Minibinder design against an aminoglycoside phosphotransferase family kinase

The target is an aminoglycoside phosphotransferase (APT) family kinase protein from Actinomycetes.

Target sequence: MAELVRELHDLTAASALAGSREVVCHNDLASRNTVYRDSGDGSYLPVAFIDWDLAGPGSRIHDVAYLCWQFVIGDPDRPDPITAGKQLRLICDAYGLSERTDLLPAIMACQDRNWRQIEASANAGDEVSQRLRDLGAVRTGQATYQWTATHQHEIERVLG

Starting binder sequence: MRKKMFFFRQETKKGVKVVFIIIDGDGEISIEQGEGLDEAELKELAEEIKEATDSIDDDMTEEERLEKFMEVVAKF

Co-folded model of the target and the binder:
Amino acid sequence: MAELVRELHDLTAASALAGSREVVCHNDLASRNTVYRDSGDGSYLPVAFIDWDLAGPGSRIHDVAYLCWQFVIGDPDRPDPITAGKQLRLICDAYGLSERTDLLPAIMACQDRNWRQIEASANAGDEVSQRLRDLGAVRTGQATYQWTATHQHEIERVLG
Amino acid sequence: MRKKMFFFRQETKKGVKVVFIIIDGDGEISIEQGEGLDEAELKELAEEIKEATDSIDDDMTEEERLEKFMEVVAKF
């Protein structure tokens, strides 16, 4: 998936769609928005992105951080910090992100923004967000943020 | 209706296909990138994507939505 995100970013970097920013960011990269194809050997390859409702001009690292959040750190069964750091490194290597200093801060910004958005929408009366909050989405988001912050240095040592 | 986009990249023995399509709020299709497909294939892909997009409603599960686009991609 990270290689596909890189291809998208490189294509849009030269496009007027990026405006004055680096690229067009999808801003909602997740399994639910990724189309896969059978490779013919029982494996599935990501080949397309859908659901661009949140897309807009942005920085490469924002989509990479979102990807890291959705596929590594946001998982309820997330690995220990060393394993997480290795998985983040694999994502960065596959994407080709050499400057990684801001990656963990960007991931935590995604986590913080997400639970605050759910809380704010629920307080404003949105029924979907109220249901998510009742299911514990705000508490889970806050706990995952704290876990990431607590282990940031250990993860970064492995990430490189 | 907001603009919809579709990005598709596939590597096969015949070569690499890279497609980036925009469907505007009026349903008009524009092709920002169409590498590796001929003109007829690009038109067919764009129309299949538009049909899949137009068939989606709020009652669909995420899996049902993805399945529609997986069917489109499988043809190309």

All structures and binding changes here come from a computational model assessing predicted interfaces, not from measurement.

1. The first candidate carries F20H, on the binder's second strand, where F20 packs against target L11, T12, L17 and W52. Against the starting design, the variant is predicted to bind more weakly. The model cannot place it on the target with confidence. Histidine keeps a ring but is smaller and more polar, which probably suits this mostly hydrophobic patch poorly. The starting sequence remains the working design.

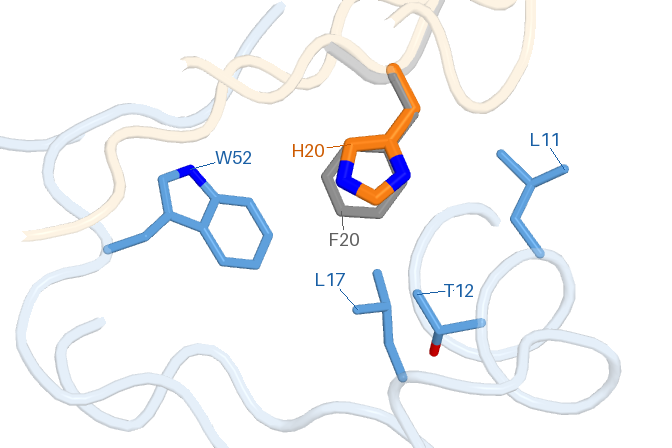
F20H beside target L11, T12, L17 and W52, with the old side chain in gray, the new one in orange and target residues in blue. Each close-up shows one of several predicted models, with close polar atoms joined by dashes; the discussion ignores those that don't recur across predictions.

2. E62Q is in the binder's second helix, where E62 lies against target R32 and forms a salt bridge with it. The edit is predicted to help binding greatly. The binder shifts, and Q62 hydrogen-bonds to the backbone of target D51. Binder V18, E32 and E63 come to rest on target E7, L11 and V35 respectively. Meanwhile binder M5 loses its backbone hydrogen bond to target W52, and binder F6 leaves target A48 and I50. A neutral amide can donate a hydrogen bond and may sit more easily near an aspartate, though the benefit could lie in the new pose as a whole. This candidate becomes the working design.

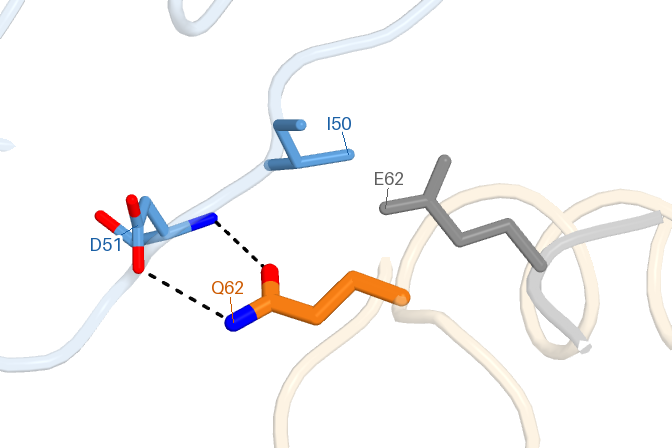
E62Q near target I50 and D51, with the old binder laid onto the new pose.

3. E32N changes a third-strand residue that touches target L11 and L17 and hydrogen-bonds to target S15. On this prediction, the edit would leave binding about the same. The shorter N32 keeps only the contact with L11, which suggests that the other interactions contribute little. The working design keeps E32.

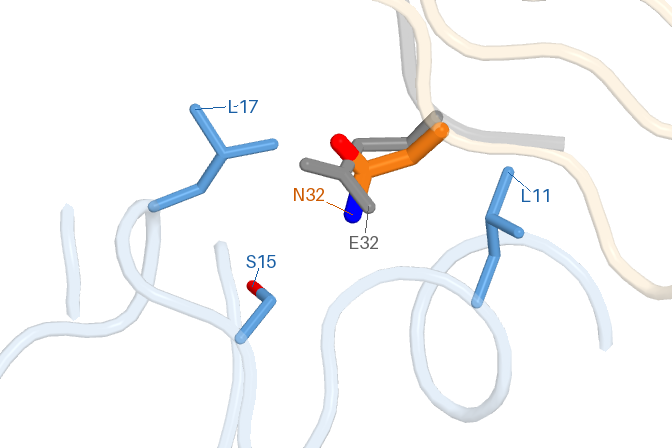
E32N with target L11, S15 and L17.

4. This candidate combines V18E, F20L, I22F and E67Q. On the binder's second strand, V18 touches target E7, F20 touches target T12 and W52, and I22 touches target L17. In the second helix, E67 forms a salt bridge with target R37. Next to the working design, the variant is predicted to bind far more weakly. The pose moves: E18 and L20 meet target L11, F22 stays on L17, and Q67 has no steady partner. Binder F7 comes off target F49 and W52, although binder M5 gains a backbone pairing with target D51. E18 also puts a negative charge close to E7. That repulsion and the disturbed packing are plausible causes, but no single edit can be blamed. None is kept.

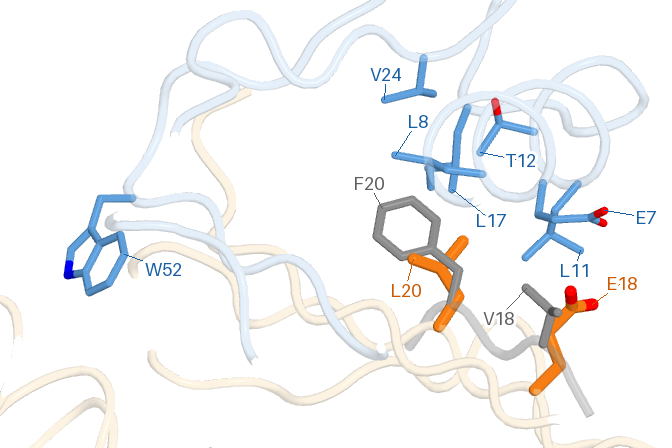
F20L and V18E among target E7, L8, L11, T12, L17, V24 and W52.

5. G34A adds a methyl group in a binder loop, where G34 only grazes target L11. The edit is predicted to hurt binding badly, and no reliable pose emerges. So faint a contact does not explain the result. The loop may need a backbone shape that glycine adopts easily, or may lack room for a side chain. G34 stays.

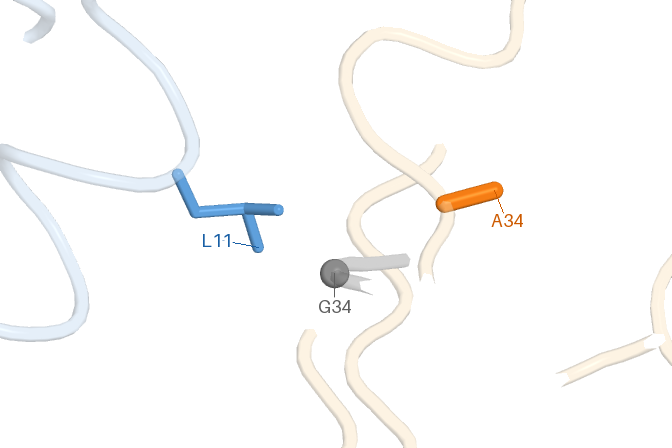
G34A near target L11, with the variant laid onto the earlier design's pose.

6. M70L is in the binder's second helix, where M70 just brushes target V47. On this prediction, the edit would make binding weaker. L70 brushes target R37 instead, and binder E63 loses its packing on target V35. Branched leucine may seat the helix less well than flexible methionine, though these light contacts are thin evidence. The edit is dropped.

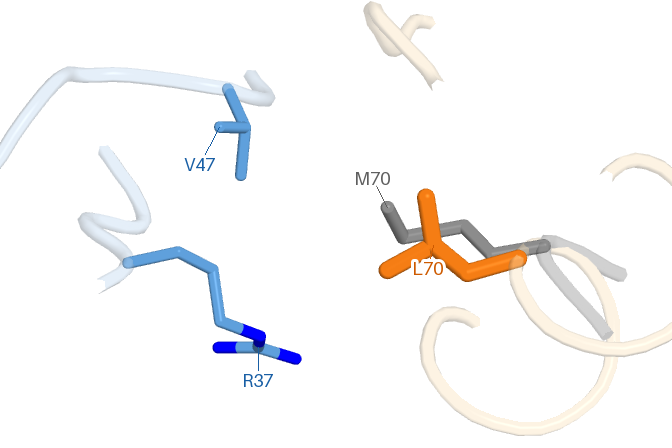
M70L with target R37 and V47.

7. Q33A, S55K, E63K and L66A come together. Q33, on the binder's third strand, grazes target L11, and S55, in the first helix, has no steady target contact. In the second helix, E63 packs on target V35, and L66 on target V35 and A48. Compared with the working design, the variant is predicted to bind more tightly. A33 still grazes L11, K55 stays clear of the target, K63 keeps the V35 contact, and A66 lightly touches target I50. Target R37 trades its salt bridge with binder E67 for a hydrogen bond with binder Q10. Less bulk at 66 may let the helix settle differently, and the lysines may suit a target that is acidic overall, but the credit cannot be divided. All four edits enter the working design.

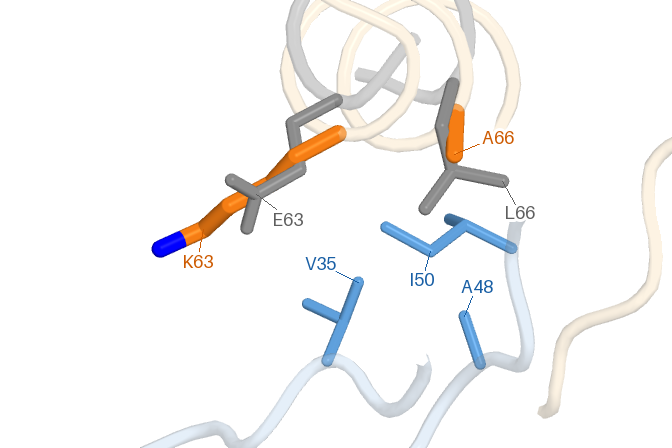
E63K and L66A with target V35, A48 and I50.

8. F8V shrinks a side chain on the binder's first strand that packs on target A48. The edit is predicted to help binding. V8 keeps that contact, and its neighbors engage more closely: M5 regains its backbone hydrogen bond to target W52, F6 returns to target I50, and R9 packs on target V47. Binder Q62 gives up its hydrogen bond to target D51, and binder F20 and E32 lose packing on target V24 and S15 respectively. Valine is compact and favors strands, so it probably lets this strand lie more snugly along the target's. The working design now includes V8.

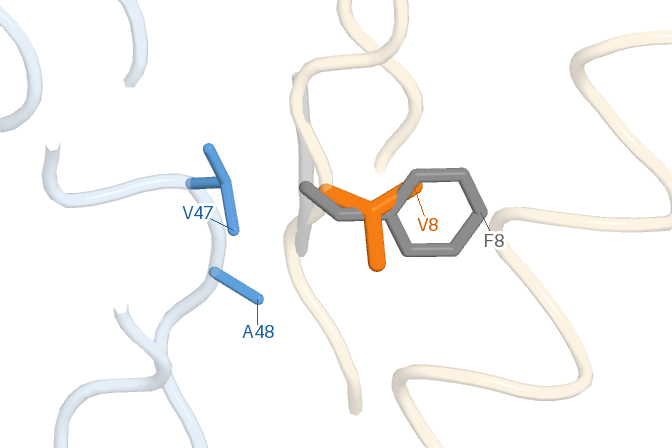
F8V with target V47 and A48.

9. This candidate carries R9T, Q10K, G34A and A66G. Binder R9 packs on target L4 and V47, forms a salt bridge with target E7, and pairs its backbone with that of V47. Binder Q10 hydrogen-bonds to target R37, while G34 and A66 make only glancing contacts. On this prediction, the edits would make binding much weaker. The model finds no dependable pose. G34A, harmful alone in candidate 5, could be enough. In addition, threonine cannot form the salt bridge, lysine would bring a positive charge toward R37, and glycine tends to loosen a helix. The working design is unchanged.

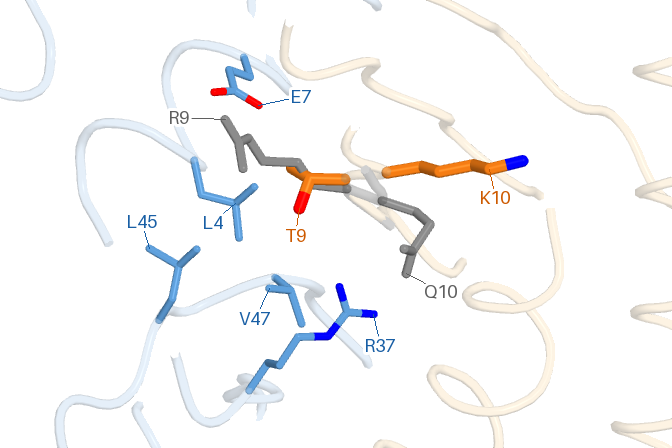
R9T and Q10K with target L4, E7, R37, L45 and V47.

10. The edits here are V8F, R9K, F20Y and M70E. Binder V8 rests on target A48, R9 spans target L4, E7 and V47, F20 packs on target T12, L17 and W52, and M70 lies on target V47. Set against the working design, the variant is predicted to bind far more weakly, and its placement is uncertain. V8F undoes the previous gain, while Y20 and E70 would bring polar groups to largely hydrophobic surfaces. With these confounding edits, the candidate cannot show whether lysine could stand in for R9. All four are discarded.

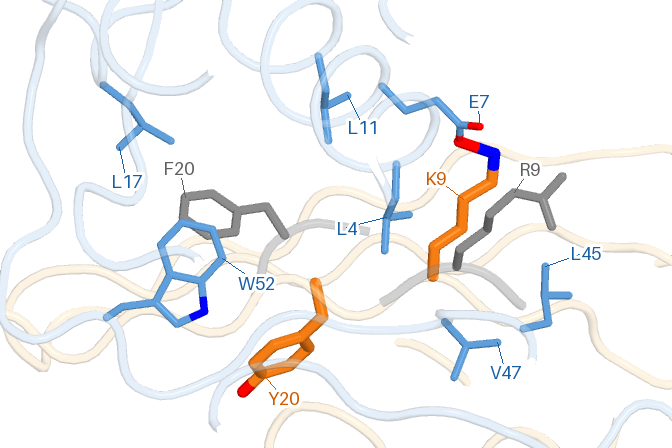
R9K and F20Y with target L4, E7, L11, L17, L45, V47 and W52.

11. R9F replaces the first-strand arginine that packs on target L4 and V47 and forms the salt bridge with target E7. The edit is predicted to hurt binding severely. F9 preserves that packing and the backbone hydrogen bond to V47, but the salt bridge is gone. Along the strand, binder F6 leaves target I50, F7 leaves target L11, and V8 leaves target A48. Hydrophobic contact alone appears insufficient here, and arginine's reach to E7 probably helps hold the strand in place. R9 stays.

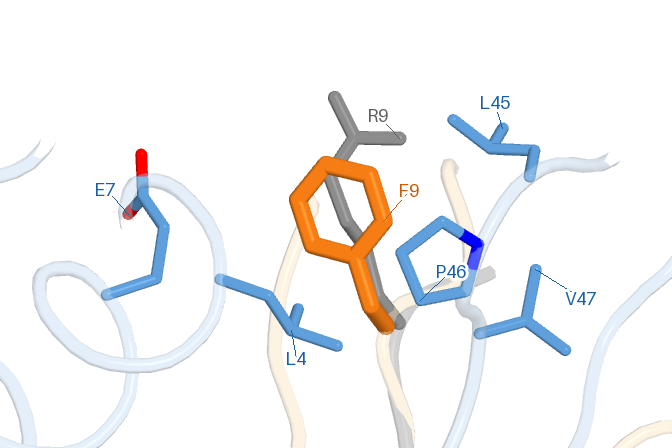
R9F with target L4, E7, L45, P46 and V47.

12. D38S is in a binder loop, where D38 has no steady contact with the target. On this prediction, the edit would make little difference to binding. S38 finds no partner either, as expected for a position away from the interface. The edit is not carried forward.

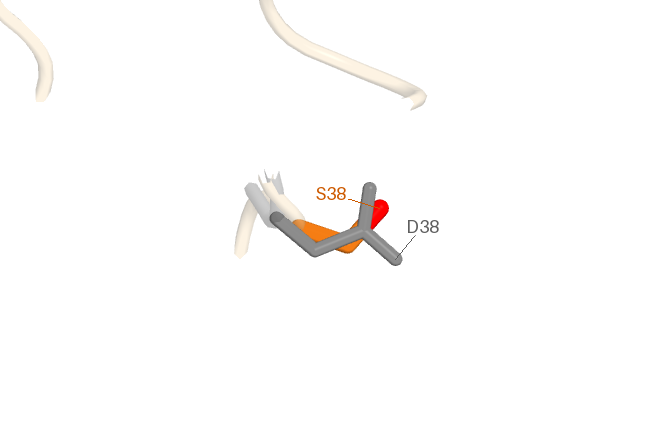
D38S, with no target residue close enough to be drawn.

13. V18L enlarges the second-strand residue that lies against target E7. The variant and the working design are predicted to bind about equally well. L18 makes the same contact, so the site seems to accept a slightly larger aliphatic side chain without rewarding it. V18 is retained.

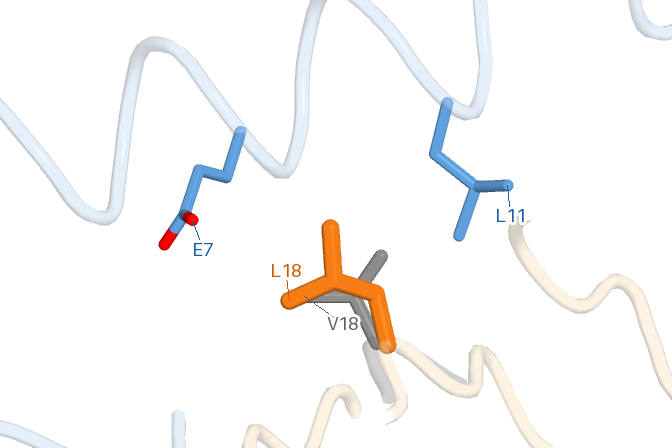
V18L with target E7 and L11.

14. I22Y sits farther along that strand, where I22 packs on target L17. The edit is predicted to hurt binding. Y22 still touches L17, but binder E32 moves from L17 to pack on target S15. Binder M5 picks up target A55, F6 loses target I50, and K63 loses a hydrogen bond to the backbone of target T34. The bulky ring may crowd the site and nudge the binder out of its fit. The working design keeps I22.

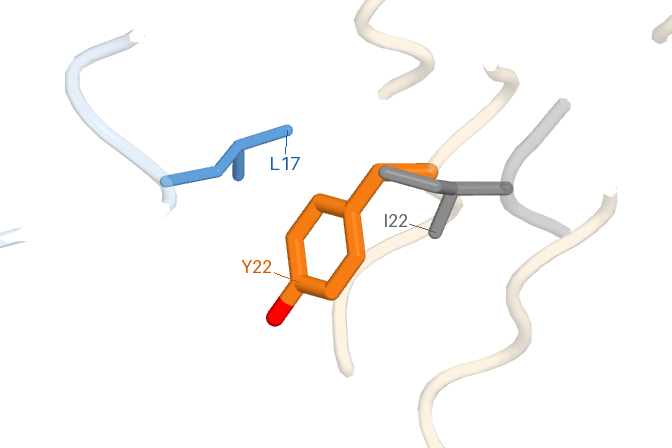
I22Y with target L17.

15. E32K reverses the charge of the third-strand residue that hydrogen-bonds to target S15 and touches target L17. On this prediction, binding would be essentially unchanged. K32 lies against target L11 and S15, without the hydrogen bond. As with E32N, neither the charge nor that bond seems to matter much. E32 stays.

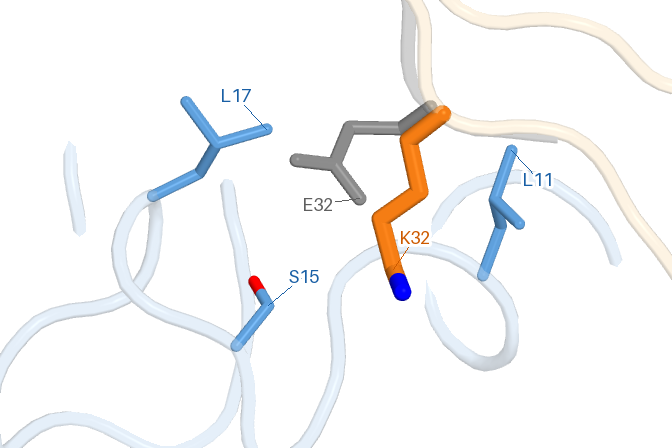
E32K with target L11, S15 and L17.

16. This candidate combines F7V, K63L, E67P and M70W. On the binder's first strand, F7 nestles among target L4, E7, L8, L11, F49 and W52 and pairs its backbone with that of F49. In the second helix, K63 hydrogen-bonds to the backbone of target T34 and packs on target V35 and I50, E67 touches V35, and M70 touches target V47. Relative to the working design, the variant is predicted to bind far more weakly, with no trustworthy pose. Valine would probably leave much of the F7 pocket empty, and proline could break the helix, but the effects cannot be separated. None of the edits is kept.

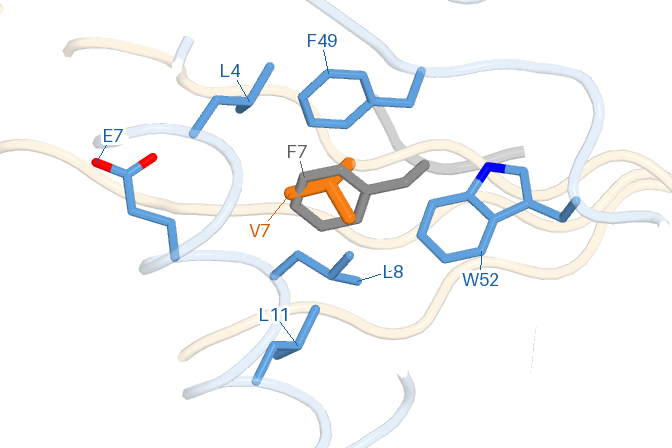
F7V with target L4, E7, L8, L11, F49 and W52.

The best design overall is candidate 8, which carries F8V, Q33A, S55K, E62Q, E63K and L66A. Its interface is modelled with confidence, and it is predicted to bind far better than the starting design.

Final binder sequence: MRKKMFFVRQETKKGVKVVFIIIDGDGEISIEAGEGLDEAELKELAEEIKEATDKIDDDMTQKERAEKFMEVVAKF

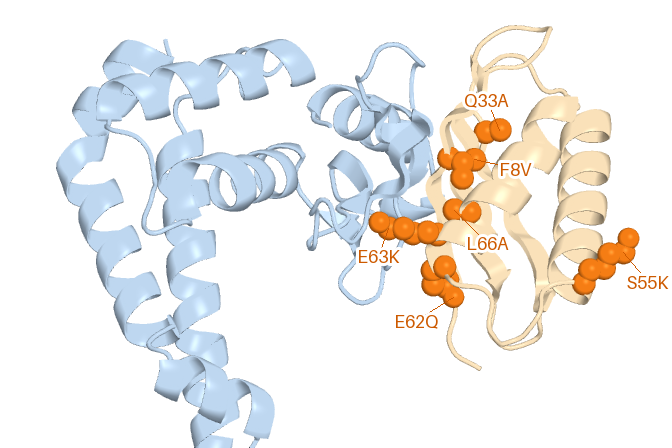
The final complex, with the target in pale blue, the binder in pale orange and side chains that differ from the start as orange spheres.

For this target, the predictions favor a binder strand that pairs with the backbone of target V47 and F49, with a further hydrogen bond from binder M5 to target W52. On that strand they favor compact valine at 8, against target A48, and arginine at 9, reaching target E7. Phenylalanine at 7 fills the pocket lined by target L4, L8, L11, F49 and W52, although it is never edited alone. The neighboring patch around target L17 and W52 appears to suit phenylalanine at binder position 20 and isoleucine at 22.

On the binder's second helix, the predictions favor neutral glutamine over glutamate at 62, near target I50 and D51, and methionine over leucine at 70, against target V47. K63 and A66 are supported only as part of a group of edits. Positions 32 and 38 tolerate the polar replacements tried, and 18 accepts valine or leucine. The predictions argue against replacing G34 with alanine, giving up the salt bridge at 9, and placing histidine at 20, tyrosine at 22 or a bulky ring at 8. An acidic residue at 18, beside target E7, is also suspect.